# Shaping a minibinder against translation machinery-associated protein 16

The binder covered a mostly helical surface of Pneumocystis translation machinery-associated protein 16: a largely nonpolar strip bordered by charged side chains and a loop. All structures and binding effects described here, however plausible, were computed rather than measured.

Target sequence: MPKVLNLKKIQRKKGINSAHPKSRKAKQIQRSIDREDRIKKERKIREKRRDIQISRSIYFKSIVELENITKLNLDELNKLIERYIHRNDSKIKGSPCSDLHPRHSSKKEAFKQVFYNEQNEYKNGFHVPDLTDQKNVLALKNWTGNYNDLHTLKFIRVKKEDS

Starting binder, 91 residues: NRRRERGLSREERRERRERRRRERREENRRQQIRTQIMYLYILMILLIEKIKKILKENGPDEEAEKIVDRFKRDVERKYEELEEEFERESQ

Predicted complex (target, then binder):
Amino acid sequence: MPKVLNLKKIQRKKGINSAHPKSRKAKQIQRSIDREDRIKKERKIREKRRDIQISRSIYFKSIVELENITKLNLDELNKLIERYIHRNDSKIKGSPCSDLHPRHSSKKEAFKQVFYNEQNEYKNGFHVPDLTDQKNVLALKNWTGNYNDLHTLKFIRVKKEDS
Amino acid sequence: NRRRERGLSREERRERRERRRRERREENRRQQIRTQIMYLYILMILLIEKIKKILKENGPDEEAEKIVDRFKRDVERKYEELEEEFERESQ
């Protein structure tokens, strides 16, 4: 019995699984692209959080240096956090023309979003260098702003007081 | 063959690792410059706030306040220009 007569069946089976490599290979390629996009997006999020931590630490470094602070009590630290959160109030209260169009100014809306995000963070624990520890304040003053040395700083989360 | 590509690309992998190390060092230097610019900017803004407080305590001086406000605006504009430049280069 000739087994060669099954070539049409073999070609159809091979055509279904391997003769449509474009459809299945295209799906594999698309899944690989999607995974790489997800990894890239996650890296950008981590880098953004890192940038926020750096900029925030620079702000507090500048304050303790300019005002000759060696350490703060918790009340003083809360006041400083409020000062930080409100640092861009003048840019949020901009021109009255910005109130006429919901999408009028992307910069004003960006400052507003940062403000609301930081207020929300403060309710749950605002992430800052520990300025209540004198050794940590000294470490902050000696920090050069290099991310690779950020681990030498102690960070704490300070919840906003209800009263 | 994957093993041959691995063998042939061993030298390319080494070159890629060295290039990545150099790129990381360059990015770290660039980020440190950006951080120093941000630090200088924040110090200038804080100093401006102190000067405005001193001016209020000594009685209002409208001309002095206008000069300080103009300087603040110039500092803010320059910082925004530098930040935009850094963001363009990171793309």

Each trial altered the best design so far, called the reference. Substitutions and numbered residues belong to the binder unless identified as the target's.

## The first helix and its target neighbours

Trial 1 combined Q32H, Q36K and E49Q, which relative to the starting design were predicted to disfavor complex formation. Position 32 lost a faint contact with target Asn146, Lys36 lacked glutamine's hydrogen bond to the backbone of target Thr144, and neutral Gln49 could not sustain the salt bridge to target Arg83. Any of these losses could have mattered. The starting design remained the reference.

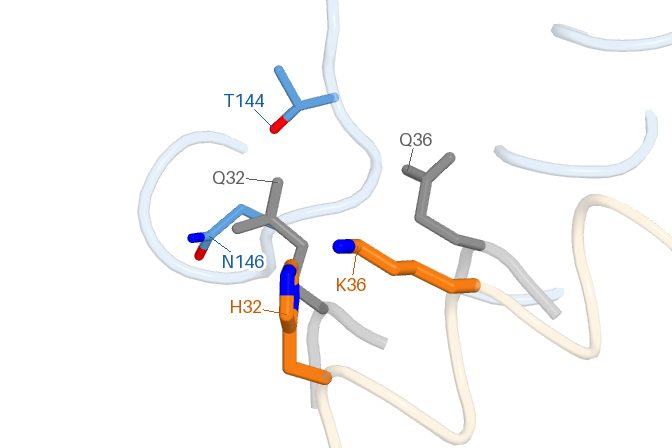
Q32H and Q36K near target Thr144 and Asn146, with old side chains gray, new ones orange and target residues blue. These views use one predicted model apiece and draw its polar contacts as dashes; some don't hold up in repeat predictions, and the text doesn't count them.

In trial 2, the I42V and E57A variant was predicted to bind better, and it became the reference. The smaller Val42 kept isoleucine's packing against target Ile58 and Tyr59 and also met target Ser62. Position 57 had no lasting contact in either form, so a better fit at 42 was plausible, though not isolated.

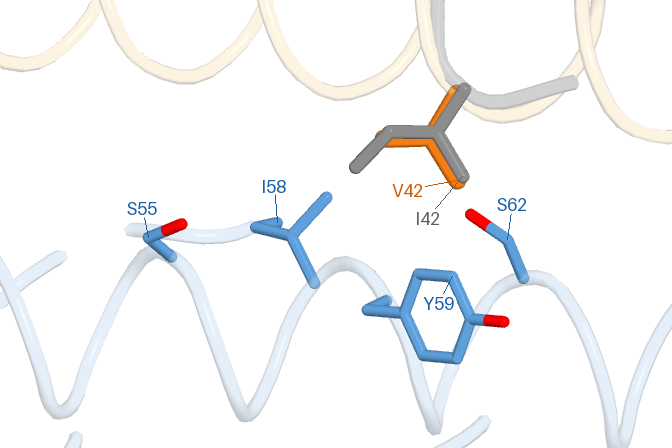
I42V among target Ser55, Ile58, Tyr59 and Ser62.

In trial 3, N1D, Q31L and L82F made for a better binder in the predictions, and all were carried forward. Gln31 had only grazed target Asp51, whereas Leu31 lay against target Arg50, whose long aliphatic stem can suit a nonpolar neighbour. Positions 1 and 82 never engaged the target steadily, although indirect contributions could not be excluded.

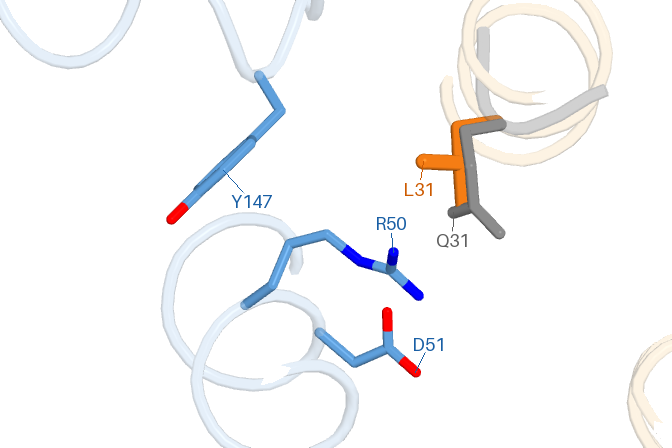
Q31L beside target Arg50, Asp51 and Tyr147.

For trial 4, our model estimated that Y39L with L47I did not appreciably change binding, so the reference stood. Leu39 still covered target Ile58 and Lys61 but gave up target Ser62 and the hydrogen bond to target Glu65. Ile47 stayed against target Leu66, while Leu31 moved from target Arg50 to target Tyr147. The tyrosine's hydrogen bond appeared dispensable here.

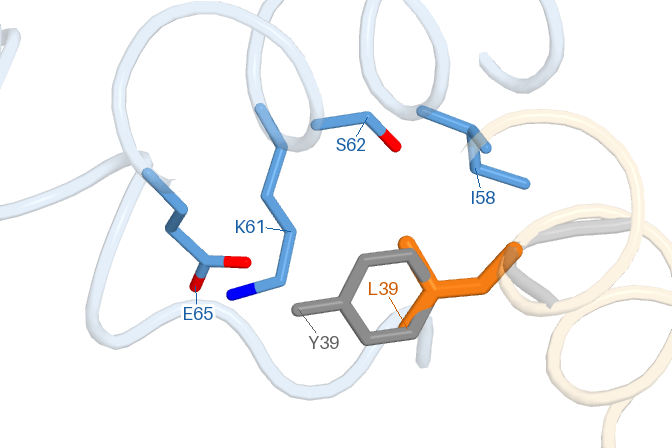
Y39L with target Ile58, Lys61, Ser62 and Glu65.

Trial 5's binder, with V42E and L47T, was computed to be comparable to the reference and was not kept. Glu42 retained target Tyr59 but not target Ser62, and Thr47 only brushed target Leu66. Leu31 and Thr35 shifted to target Tyr147, and Lys50 hydrogen-bonded to the backbone of target Leu66, perhaps offsetting the usual cost of polar groups on a nonpolar surface.

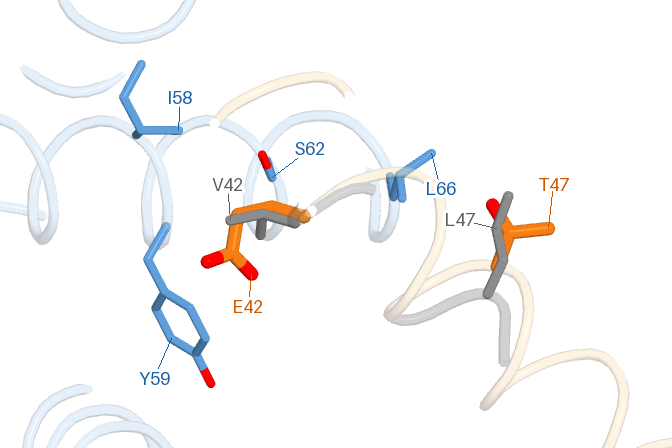
V42E and L47T along target Ile58, Tyr59, Ser62 and Leu66.

## The rim and the second helix

Trial 6 introduced K50R and E80D. Judged against the reference, the modelled hold was neither firmer nor looser, and neither was retained. Lys50 had rested on target Leu66, while Arg50 hydrogen-bonded to that residue's backbone. Asp80 preserved the salt bridge to target Lys91, and Gln32 settled against target Asn146. Both substitutions conserved charge, which may explain the tolerance.

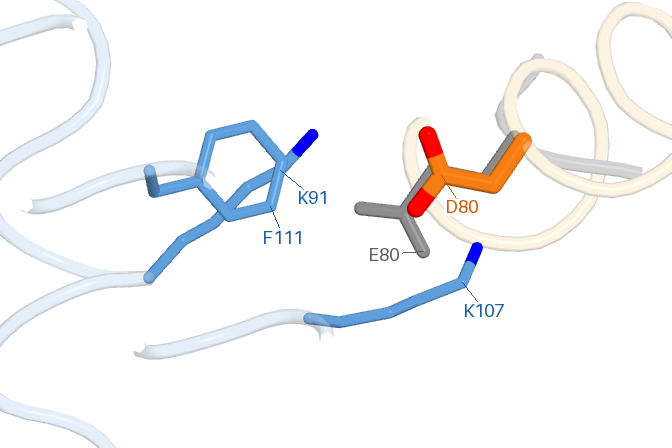
E80D near target Lys91, Lys107 and Phe111.

In trial 7, Y39W and K50V seemed to leave predicted complex formation unaffected, and the reference stayed. Trp39 covered target Ile58 and Lys61 without bonding to target Glu65, and the short Val50 lost target Leu66. Among other rearrangements, Arg34 gained a hydrogen bond to target Tyr147 and Met38 left target Ile58. Gains and losses may have balanced.

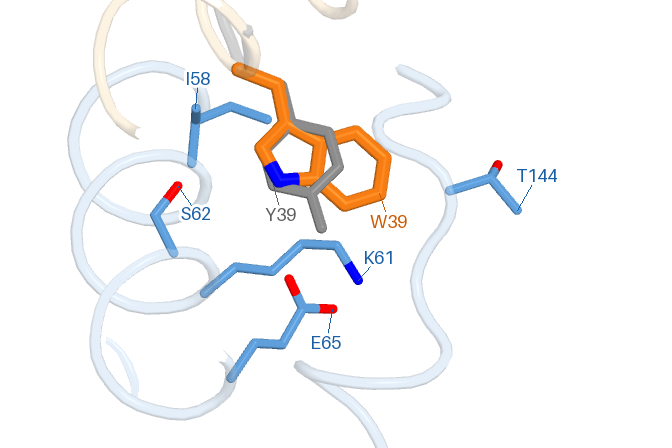
Y39W with target Ile58, Lys61, Ser62, Glu65 and Thr144.

The E49D and E87M variant of trial 8 was expected to bind about as well as the reference and was set aside. Position 49 now had no stable partner with either acid. Met87 removed a negative charge near target Asp51 but scarcely reached that residue, so relieving this apparent repulsion brought no evident net benefit.

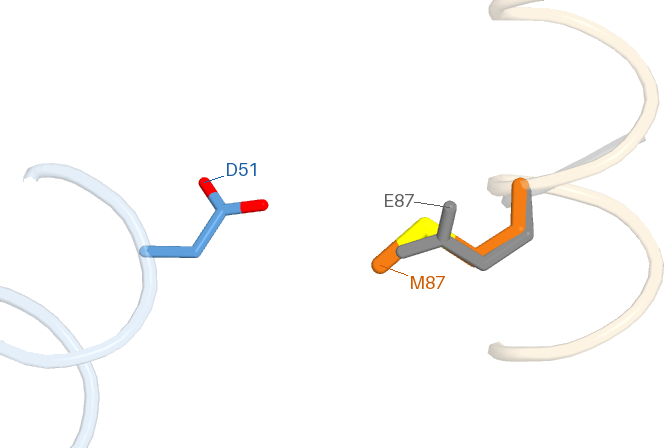
E87M beside target Asp51.

In trial 9, E76D and E80D made for an essentially unchanged binder in the calculations, leaving the reference in place. Asp76 added a salt bridge to its packing against target Lys91, Asp80 paired with target Lys107 as well as target Lys91, and Tyr41 hydrogen-bonded to target Lys91. Exposed polar interactions compete with water, which may be why these added so little.

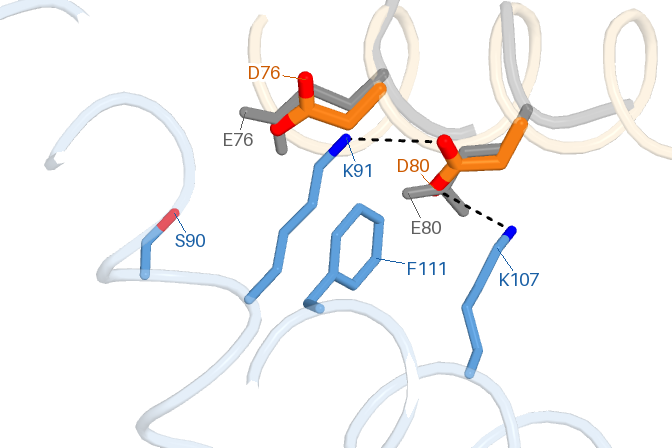
E76D and E80D near target Ser90, Lys91, Lys107 and Phe111.

For trial 10, our model estimated that L47I and E87K left binding about the same, and they were not adopted. Isoleucine, similar to leucine in size and character, maintained the contact with target Leu66. Lys87 ended the like-charge encounter with target Asp51 but formed no persistent pair with it.

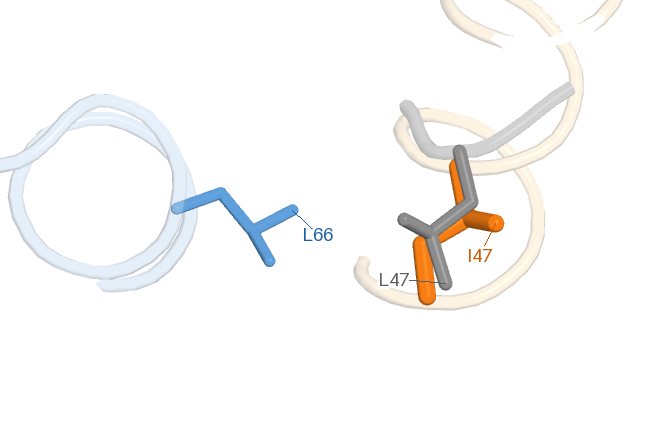
L47I beside target Leu66.

Trial 11's binder, with M44A and D74N, was a comparable hit by prediction, so the reference held. Neither position touched the target consistently, before or after. Elsewhere, Gln32 met target Asn146 and Glu80 lost its salt bridge to target Lys91, hinting that this bridge was not essential.

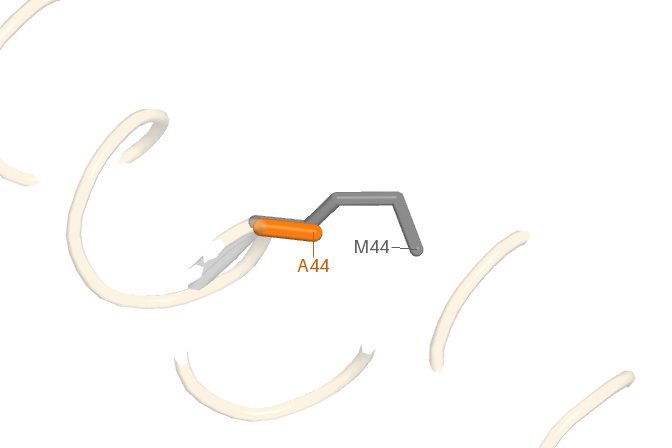
M44A, with no target residue near enough to be drawn.

## The nonpolar strip and the adjoining loop

Trial 12 paired Y39F with L46F. Judged against the reference, the predicted hold was looser, and both were dropped. Phe39 kept tyrosine's packing but lacked the hydroxyl that bonded to target Glu65. Phe46 added target Tyr59 to leucine's contacts with target Ser62, Ile63 and Leu66. Because earlier variants had tolerated losing that hydrogen bond, an awkward fit of the ring at 46 was the likelier cause, though it was never tested alone.

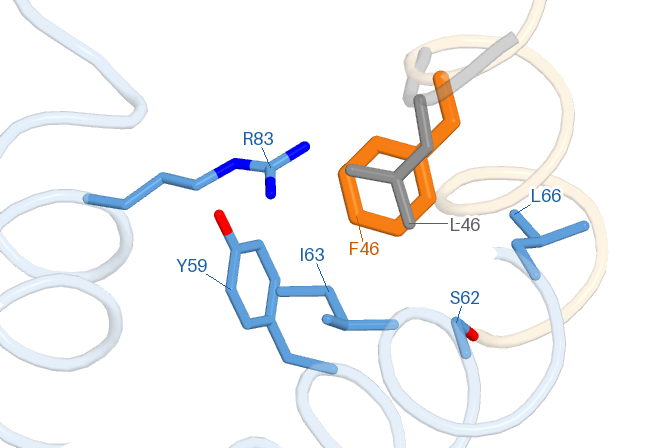
L46F among target Tyr59, Ser62, Ile63, Leu66 and Arg83.

In trial 13, E27T and T35W were computed to disfavor complex formation relative to the reference, which was retained. Thr27 lost a glancing contact with target Arg50. Trp35 kept target Ile54 and Ile58 but exchanged target Gly145 for target Asp51, while Leu31 left target Arg50 for target Tyr147. The bulky indole may have fitted poorly where threonine had spanned the target's helix and loop.

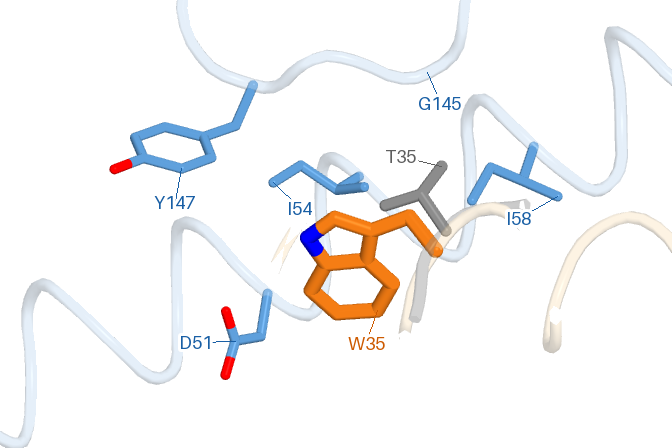
T35W among target Asp51, Ile54, Ile58, Gly145 and Tyr147.

The L31M and R34L variant of trial 14 was predicted to bind worse and was discarded. Arg34's salt bridge to target Asp51 gave way to leucine packing against target Leu5, and Met31 met target Leu7 and Tyr147 instead of target Arg50. The whole binder shifted on the target, suggesting that one or both original residues had helped to position it.

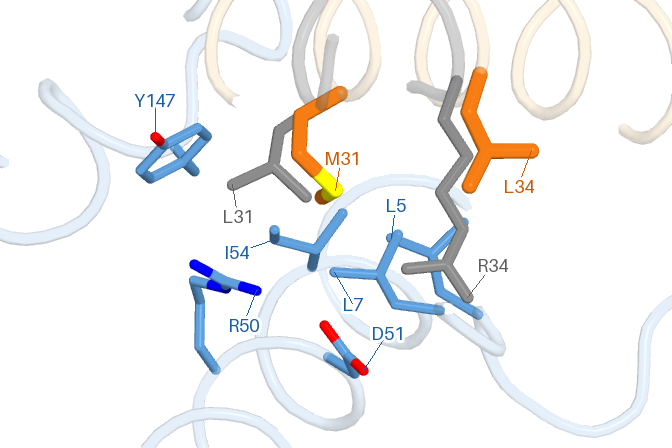
L31M and R34L with target Leu5, Leu7, Arg50, Asp51, Ile54 and Tyr147.

In trial 15, Q32Y and M38L made for a better binder as modelled, and this became the reference. Gln32 had hydrogen-bonded to the backbone of target Thr144 and Asn146, whereas Tyr32 lay across target Thr144, Gly145 and Asn146. Glycine leaves the backbone accessible, which can suit a flat ring. Leu38 kept methionine's contacts with target Ser55 and Ile58 using a less flexible side chain, and Leu31 gained target Ile54. Either substitution could have contributed.

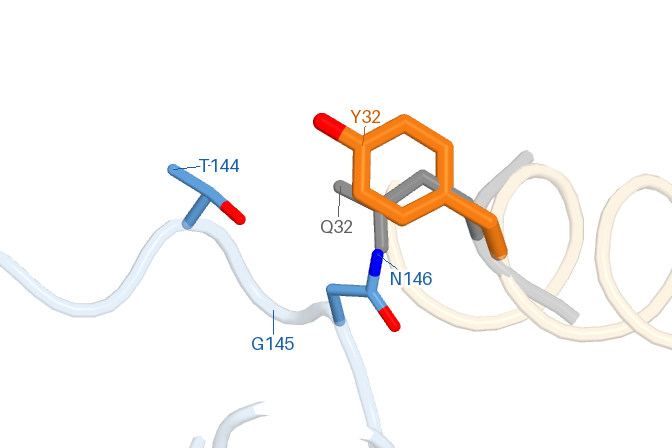
Q32Y beside target Thr144, Gly145 and Asn146.

For trial 16, our model estimated that Y32R and E80A diminished binding, so neither was kept. The flexible, charged Arg32 did not settle on the target loop that tyrosine had covered, and Ala80 could not pair with target Lys91. That bridge had vanished without evident cost in trial 11, pointing tentatively to the lost ring.

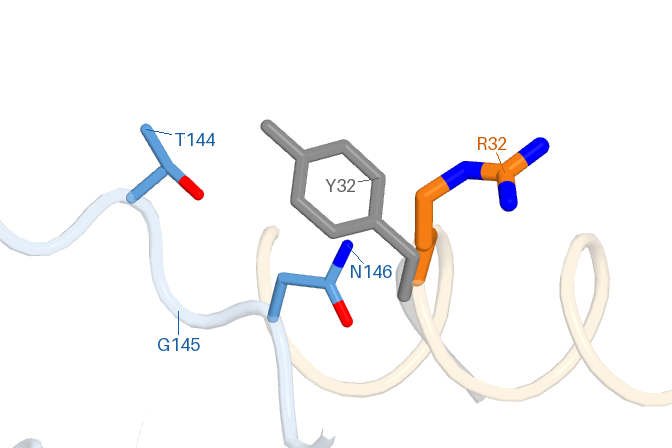
Y32R beside target Thr144, Gly145 and Asn146.

Trial 17's binder, with Y32E, Y41S and L43A, was predicted to be a far weaker hit than the reference, which stayed. Glu32 lost the target loop, Ser41 lost a slight contact with target Lys91, and Ala43 hardly reached target Ser62. Leu31 also left target Ile54. New hydrogen bonds from Arg34 to target Ser55 and from Thr35 to the backbone of target Gly145 apparently could not compensate for so much lost packing.

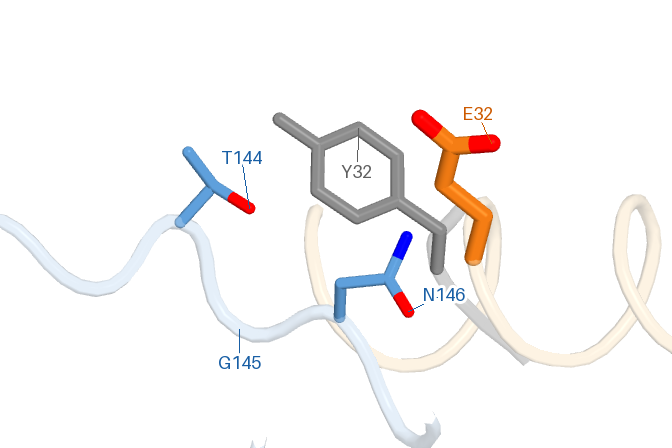
Y32E beside target Thr144, Gly145 and Asn146.

Trial 18 introduced R17Y and L43K. Judged against the reference, the computed hold was neither firmer nor looser, and the pair was not adopted. Position 17 found no regular partner in either form. Lys43 replaced leucine's packing against target Ser62 with a salt bridge to target Glu65, possibly an even exchange.

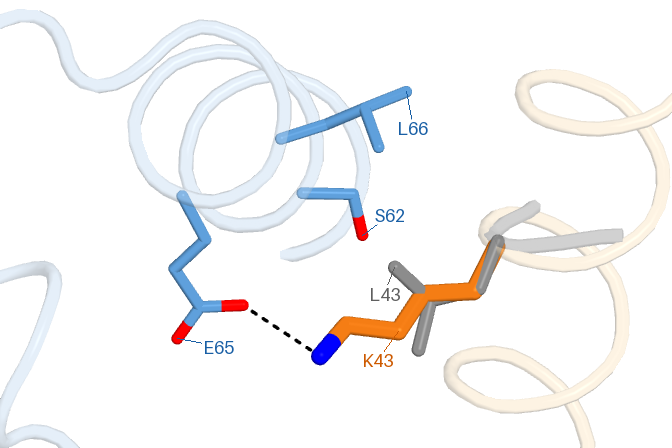
L43K near target Ser62, Glu65 and Leu66.

## The interface as a whole

The best design came from trial 15 and carried N1D, Q31L, Q32Y, M38L, I42V, E57A and L82F. It was predicted to bind far better than the start, with a confidently modelled interface.

Final binder: DRRRERGLSREERRERRERRRRERREENRRLYIRTQILYLYVLMILLIEKIKKILKANGPDEEAEKIVDRFKRDVERKYEEFEEEFERESQ

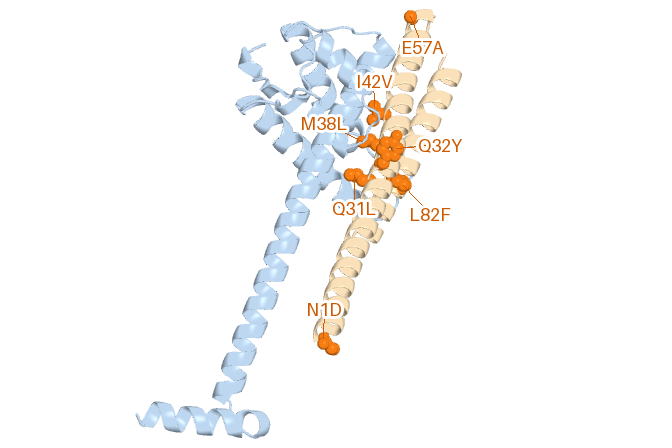
The final complex, with the target pale blue, the binder pale orange and side chains that differ from the start as orange spheres.

The predictions favored moderately sized nonpolar side chains along the first helix: Leu31 against target Arg50, Ile54 and Tyr147, and Leu38, Val42 and Leu46 along the target's strip from Ser55 to Leu66. At the target loop, they favored the flat ring of Tyr32, alongside a compact Thr35 and a hydrogen-bonding Gln36. Arg34 supplied a positive partner for target Asp51. Because substitutions always came in groups, these individual preferences remained inferences.

Position 39 accepted tyrosine, leucine or tryptophan over target Ile58 and Lys61, and even glutamate at 42 and lysine at 43 were tolerated. Acids on the second helix faced target Lys91, Arg103 and Lys107, but extra salt bridges there brought no predicted gain. The predictions argued against combinations that placed large rings at 35 or 46, put a charge at 32, replaced Leu31 and Arg34 together, or removed the polar contacts at 36 and 49.